# Designing a nanobody against a MucBP domain-containing protein

The target is a MucBP domain-containing protein from Limosilactobacillus fermentum.

Target sequence: MIVSASTGGAKNLQQFEIMSFDFNQAATVNVKYVDTKGNQIAQGEVTYPNGANVNGTYTTGQLEIPNYKFVRMDDGTATGAKSLPATGTLTKAGDNGTVIYVYT

Starting nanobody, numbered sequentially along the chain: QVQLVESGGGLVQAGGSLTLSCVASGRTDSIHSYGWFRQAPGKEREFVAAIFRRGSDRNYADSVKGRFTISRDDAKNTVYLQMNSLKPEETAVYYCAASTYRYLALYPELYDYWGQGTQVTVSS

All structures and outcomes here are computed rather than measured, so they are plausible but unconfirmed.

## CDR2 and CDR3 along the target's surface

Step 1. What happens when we mutate the binder's arginine 58 to tyrosine, in CDR2?

Result: Predicted binding is improved, and this becomes the parent, the design on which further mutations are made. Position 58 keeps its backbone hydrogen bond to target Gln43. The benefit may be indirect: in CDR3, Arg102 gains a salt bridge to target Glu45, and packing grows around target Glu64 and Pro66.

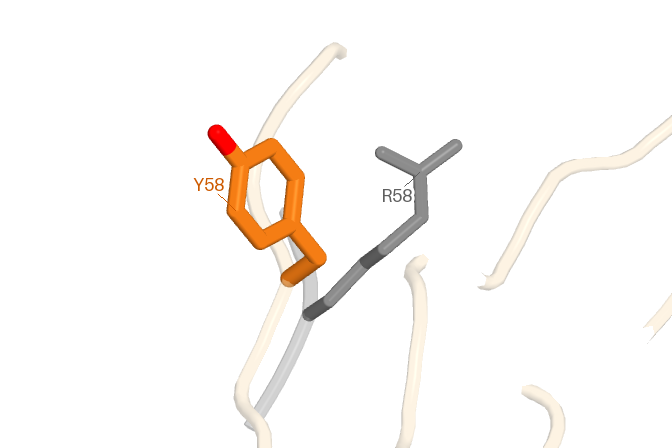
Arginine 58 to tyrosine, with the old side chain gray and the new orange; target residues, blue in close-ups, are too distant to appear. In every panel, a dashed line is a polar contact in that particular model; the text goes by what most predictions agree on, which may be fewer bonds.

Step 2. What about phenylalanine 52 to arginine and arginine 53 to tryptophan in CDR2, with tyrosine 101 to phenylalanine in CDR3?

Result: Predicted binding is much weaker. Binder position 52 trades packing for a salt bridge with target Glu45, while position 53 still makes no lasting contact. The nanobody shifts, its Arg102 loses its salt bridge, and its Tyr103 leaves target Ala42 and Ile65, which may outweigh the gains.

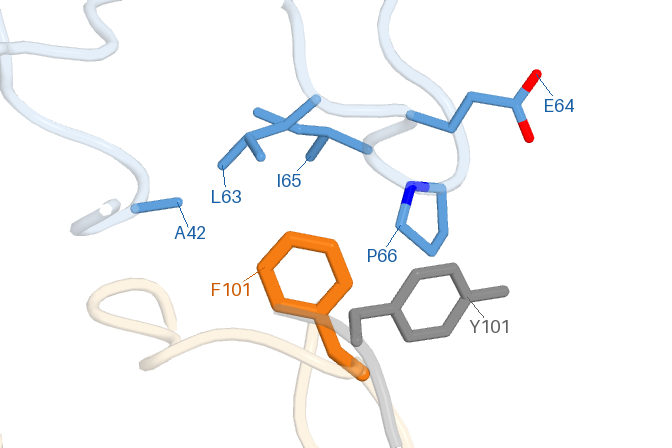
Tyrosine 101 to phenylalanine, with target Ala42, Ile65 and Pro66.

Step 3. Suppose the binder takes aspartate 57 to serine, tyrosine 101 to phenylalanine and tyrosine 107 to arginine?

Result: Predicted binding is essentially unchanged, so the parent stays. Ser57 hydrogen-bonds to target Glu45 and Arg107 pairs with target Asp35. These gains may be offset as binder Arg102 loses its salt bridge and position 101 stops touching target Glu64.

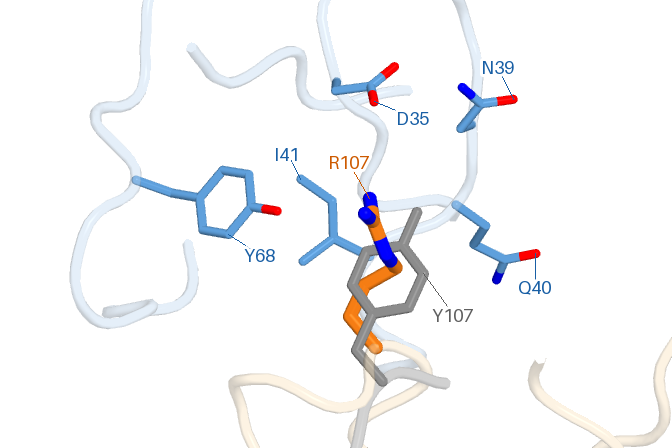
Tyrosine 107 to arginine, near target Asp35 and Ile41.

Step 4. How does tyrosine 107 to tryptophan, in CDR3, fare alone?

Result: It is predicted to be harmful. The larger ring keeps the old contacts and reaches target Asp35 and Tyr68, but binder Tyr101, Arg102 and Tyr103 all give up contacts. A locally richer fit seems to come at the expense of the rest of the loop.

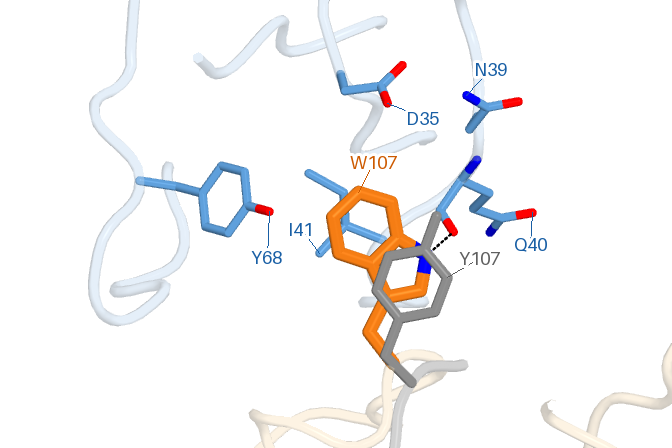
Tyrosine 107 to tryptophan, among target Asp35, Ile41 and Tyr68.

## Around target Gln43, Ile65 and Pro66

Step 5. What follows from the binder mutations phenylalanine 52 to tyrosine, tyrosine 58 to glutamate and leucine 110 to arginine?

Result: By the model, this design is far less likely to bind, and it cannot be placed reliably. The parent's Leu110 rests against target Ile65 and Pro66, a nonpolar patch that probably suits a charge poorly, though the other mutations may contribute.

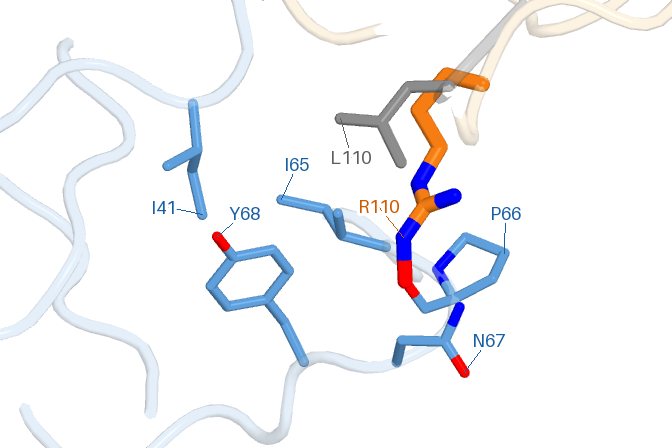
Leucine 110 to arginine, with target Ile65, Pro66 and Tyr68.

Step 6. And the binder's tyrosine 58 to serine, asparagine 59 to glutamine and leucine 110 to glutamate?

Result: Predicted binding is greatly reduced, with no dependable arrangement of the complex. The opposite charge now replaces the same leucine, and lengthening Asn59 may disturb its hydrogen bond to target Gln43. The effects cannot be separated.

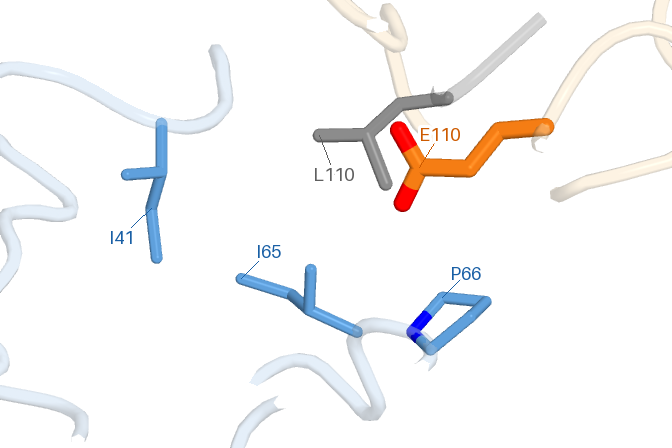
Leucine 110 to glutamate, with target Ile41, Ile65 and Pro66.

Step 7. Within CDR3, what comes of arginine 102 to valine, leucine 106 to isoleucine and leucine 110 to tyrosine?

Result: The set is predicted to be very harmful, leaving the binder's placement uncertain. Valine cannot keep the salt bridge to target Glu45. The other replacements may fit poorly where Leu106 meets target Gln40 and Ile41, and Leu110 meets target Ile65 and Pro66.

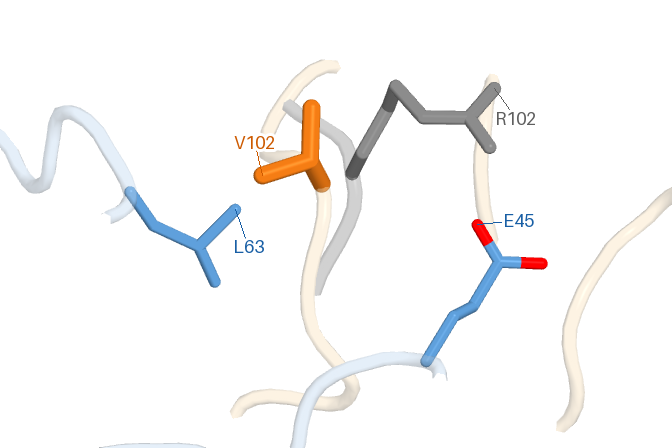
Arginine 102 to valine, overlaid on the parent's pose, with target Glu45 and Leu63.

Step 8. What if the binder receives aspartate 57 to alanine, tyrosine 103 to glutamate and leucine 104 to glutamate?

Result: Predicted binding is far weaker, and no convincing complex emerges. The parent's Tyr103 covers target Ala42, Leu63, Ile65 and Pro66, while its Leu104 leans on target Gln43. Burying carboxylates on this largely nonpolar surface is probably costly.

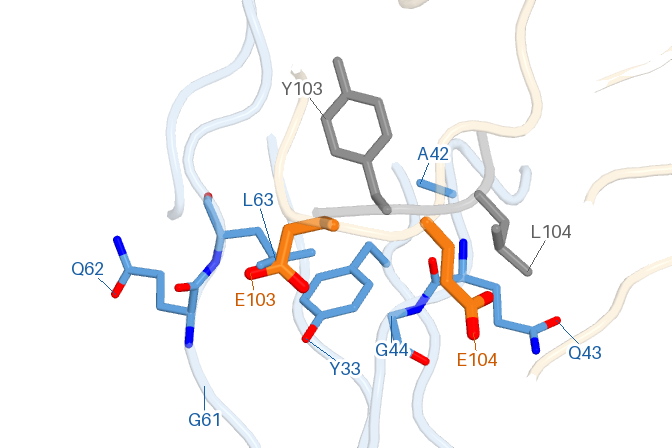
Tyrosine 103 and leucine 104 to glutamate, overlaid on the parent's pose, with target Ala42, Gln43 and Leu63.

## The flanks at target Tyr68 and Glu45

Step 9. Does glutamate 109 to histidine, in CDR3, make a difference?

Result: It is predicted to be harmless but no help, and is not kept. Glutamate has no persistent contact in this parent, and histidine only grazes target Tyr68.

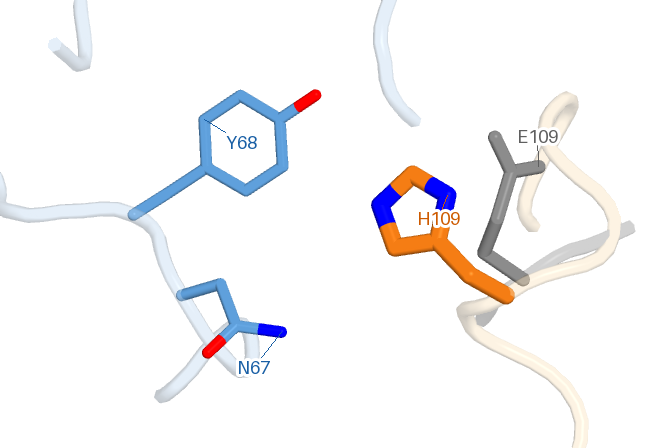
Glutamate 109 to histidine, beside target Asn67 and Tyr68.

Step 10. How about histidine 32 to tyrosine in CDR1, phenylalanine 52 to arginine in CDR2 and tyrosine 107 to arginine in CDR3?

Result: Predicted binding is stronger, and all three pass into the parent. Arg52 takes over from binder Arg102 in pairing with target Glu45, which Tyr32 brushes. Arg107 stays against target Ile41 and, like binder Glu109, gains a hydrogen bond to target Tyr68. Each arginine also appears in an earlier set that brings no gain, so context seems to matter.

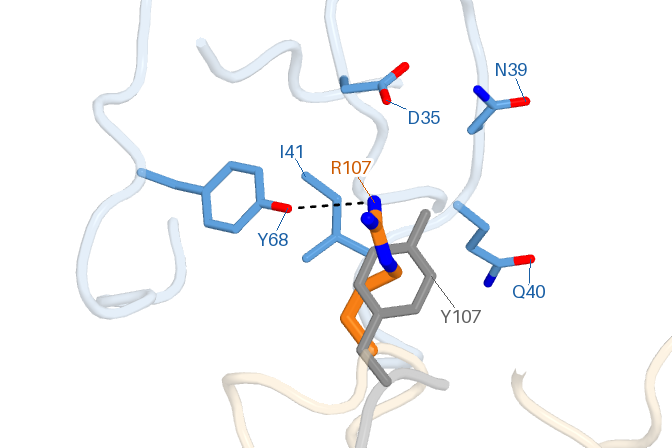
Tyrosine 107 to arginine, with target Asp35, Ile41 and Tyr68.

## The target's Gln40 to Gln43 loop and its neighbours

Step 11. What do the binder's arginine 52 to lysine, leucine 104 to glutamine and leucine 106 to isoleucine do together?

Result: They sharply reduce predicted binding. The salt bridge at 52 and the backbone hydrogen bonds at 104 and 106 survive. Target Gln43, however, loses its packing with binder position 104 and its hydrogen bonds with binder Tyr58 and Asn59, a possible cause.

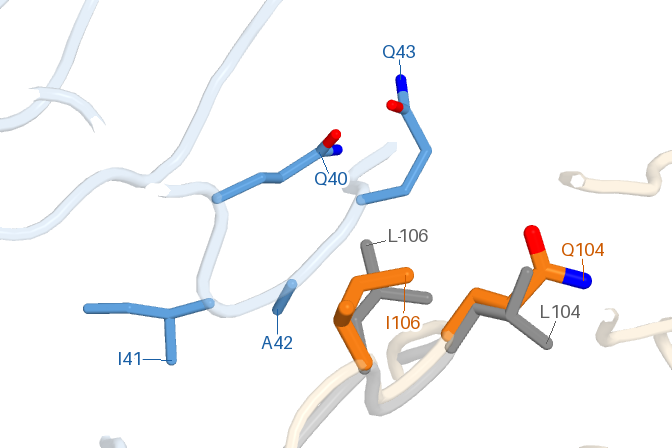
Leucine 106 to isoleucine and leucine 104 to glutamine, along target Gln40 to Gln43.

Step 12. What of leucine 110 to phenylalanine, in CDR3, on its own?

Result: The model rates the design much less likely to bind and finds no trustworthy placement. Phenylalanine is also hydrophobic, so the site by target Ile65 and Pro66 appears to select for leucine's size and shape.

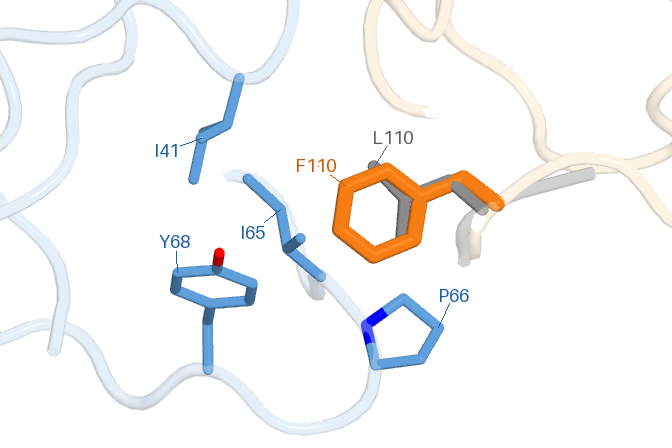
Leucine 110 to phenylalanine, with target Ile41, Ile65, Pro66 and Tyr68.

Step 13. What is the effect of aspartate 57 to glutamate, in CDR2?

Result: Predicted binding is about the same, and aspartate stays. Either side chain puts a negative charge near target Glu45, so any repulsion presumably persists.

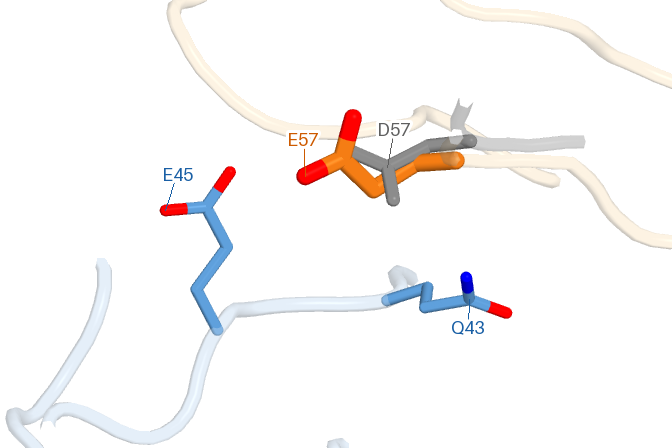
Aspartate 57 to glutamate, near target Gln43 and Glu45.

Step 14. Suppose CDR3 takes tyrosine 103 to glycine, leucine 106 to asparagine and glutamate 109 to arginine?

Result: Predicted binding falls steeply, and the complex is poorly defined. Glycine removes the ring covering target Ala42, Leu63 and Ile65. Asparagine puts a polar group where leucine meets target Ile41, and the glutamate that bonds to target Tyr68 is gone. Any of these could matter.

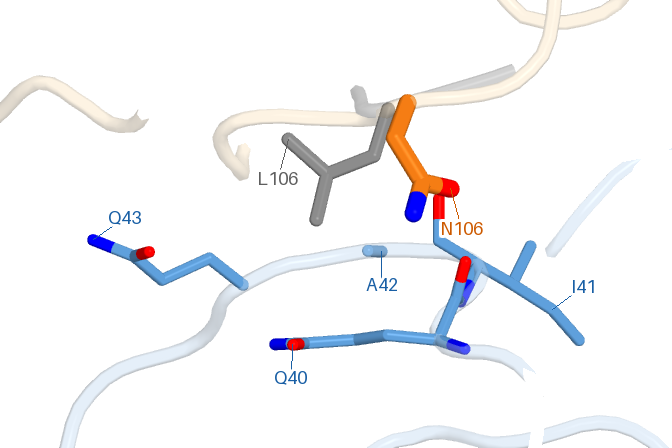
Leucine 106 to asparagine, overlaid on the parent's pose, with target Gln40 to Gln43.

Step 15. Where do the binder's tyrosine 58 to alanine, asparagine 59 to phenylalanine and tyrosine 101 to leucine lead?

Result: Together they are predicted to be helpful, giving a new parent. Positions 58 and 59 give up their hydrogen bonds to target Gln43, and Phe59 lies against it instead. Leu101 still meets target Pro66, while binder Tyr103 adds packing on target Glu64. Better packing may explain the gain, which comes even as binder Arg52 loses its salt bridge.

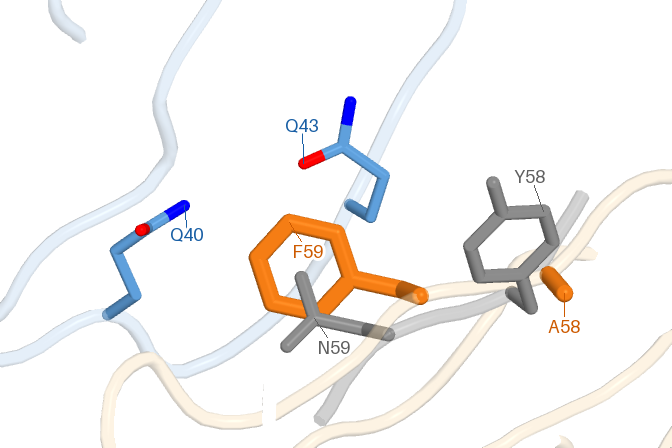
Asparagine 59 to phenylalanine and tyrosine 58 to alanine, with target Gln40 and Gln43.

Step 16. How does the binder respond to serine 56 to arginine, leucine 101 to glycine and arginine 107 to histidine?

Result: Its predicted binding is much weaker, with no clear docking position. Ser56 has no regular contact to lose, so the likelier causes are removing Leu101 from target Pro66, loosening CDR3 with glycine, or changing the fit at target Ile41.

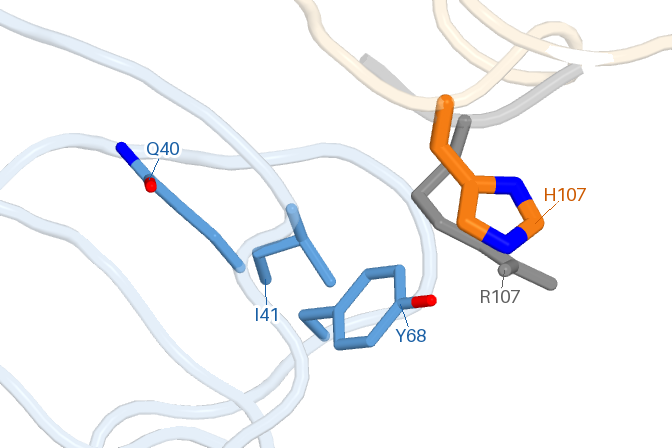
Arginine 107 to histidine, with target Gln40, Ile41 and Tyr68.

## The middle of CDR3

Step 17. What happens with the binder's leucine 106 to glycine alone?

Result: The mutation is predicted to be very harmful. The backbone hydrogen bond to target Ile41 remains, but packing against target Gln40, Ile41 and Ala42 disappears and the binder moves. The side chain seems to hold the loop in place.

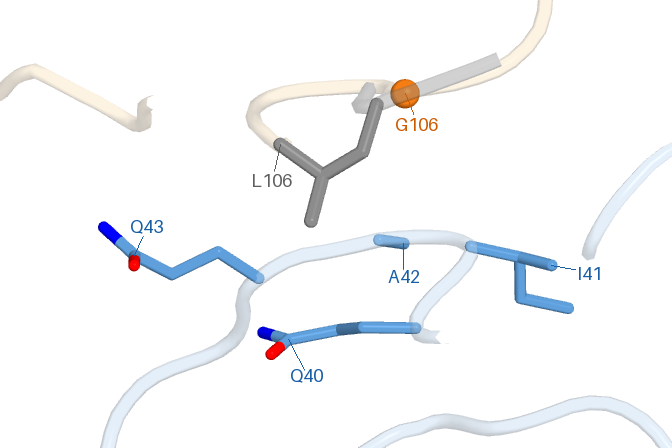
Leucine 106 to glycine, with target Gln40, Ile41 and Ala42.

Step 18. And the binder's leucine 104 to glutamate alone?

Result: Predicted binding is reduced. The backbone bond to target Gln43 holds and binder Arg52 regains its salt bridge, but binder Tyr103 loses packing against target Glu64. The contacts explain this only partly; a charge beside the paired backbones may be unfavorable.

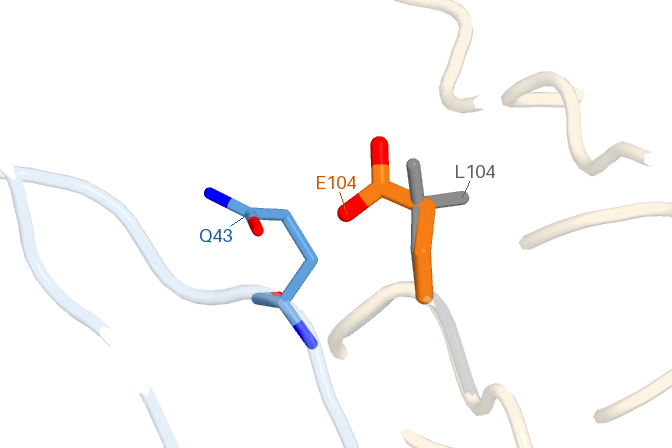
Leucine 104 to glutamate, beside target Gln43.

Step 19. What about the binder's phenylalanine 59 to asparagine, tyrosine 103 to leucine and arginine 107 to histidine?

Result: The design is far less likely to bind, by the model. Asn59 recovers its hydrogen bond to target Gln43, and His107 still touches target Ile41. Leu103 reaches target Ala42 and Leu63 but no longer Glu64 or Ile65, making it the likeliest cause, though it is not tested alone.

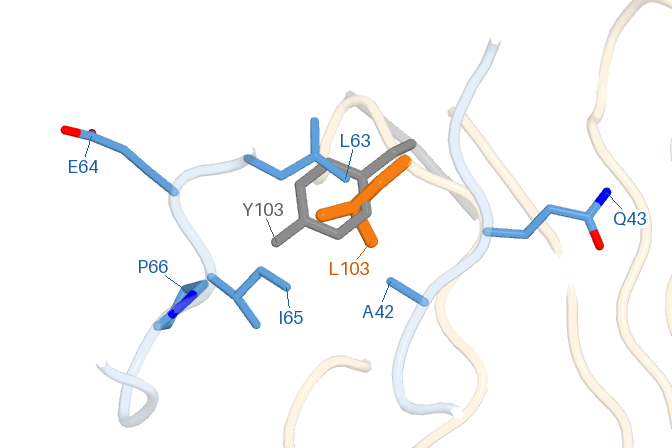
Tyrosine 103 to leucine, with target Ala42, Leu63, Glu64 and Ile65.

## The whole interface

The best design comes from step 15, and its predicted binding is far stronger than the starting nanobody's. It carries the new residues Tyr32, Arg52, Ala58, Phe59, Leu101 and Arg107.

Final sequence: QVQLVESGGGLVQAGGSLTLSCVASGRTDSIYSYGWFRQAPGKEREFVAAIRRRGSDAFYADSVKGRFTISRDDAKNTVYLQMNSLKPEETAVYYCAASTLRYLALRPELYDYWGQGTQVTVSS

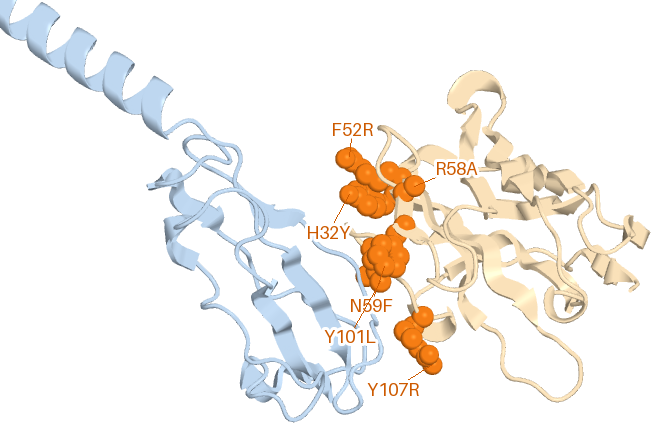
The final complex, with the target pale blue, the binder pale orange and side chains that differ from the start as orange spheres.

The predictions favor a CDR3 that pairs its backbone with target Ile41 and Gln43, through binder Leu106 and Leu104, and surrounds those bonds with well-fitted nonpolar side chains. Single mutations support leucine at both positions and at 110, against target Ile65 and Pro66. Combined mutations suggest keeping binder Tyr103, which spans target Ala42, Leu63 and Ile65 and hydrogen-bonds to the backbone of target Glu64.

Around this core, the favored binder sets aromatic Phe59 on target Gln43, nonpolar Leu101 on target Pro66, long Arg107 on target Ile41 and hydrogen-bonding Glu109 by target Tyr68, though their separate contributions are unknown. A salt bridge to target Glu45 appears optional. The predictions argue against putting a negative charge at binder position 104, removing the side chain at 106 or enlarging 110 to a ring and, less directly, against charge at 103 or 110.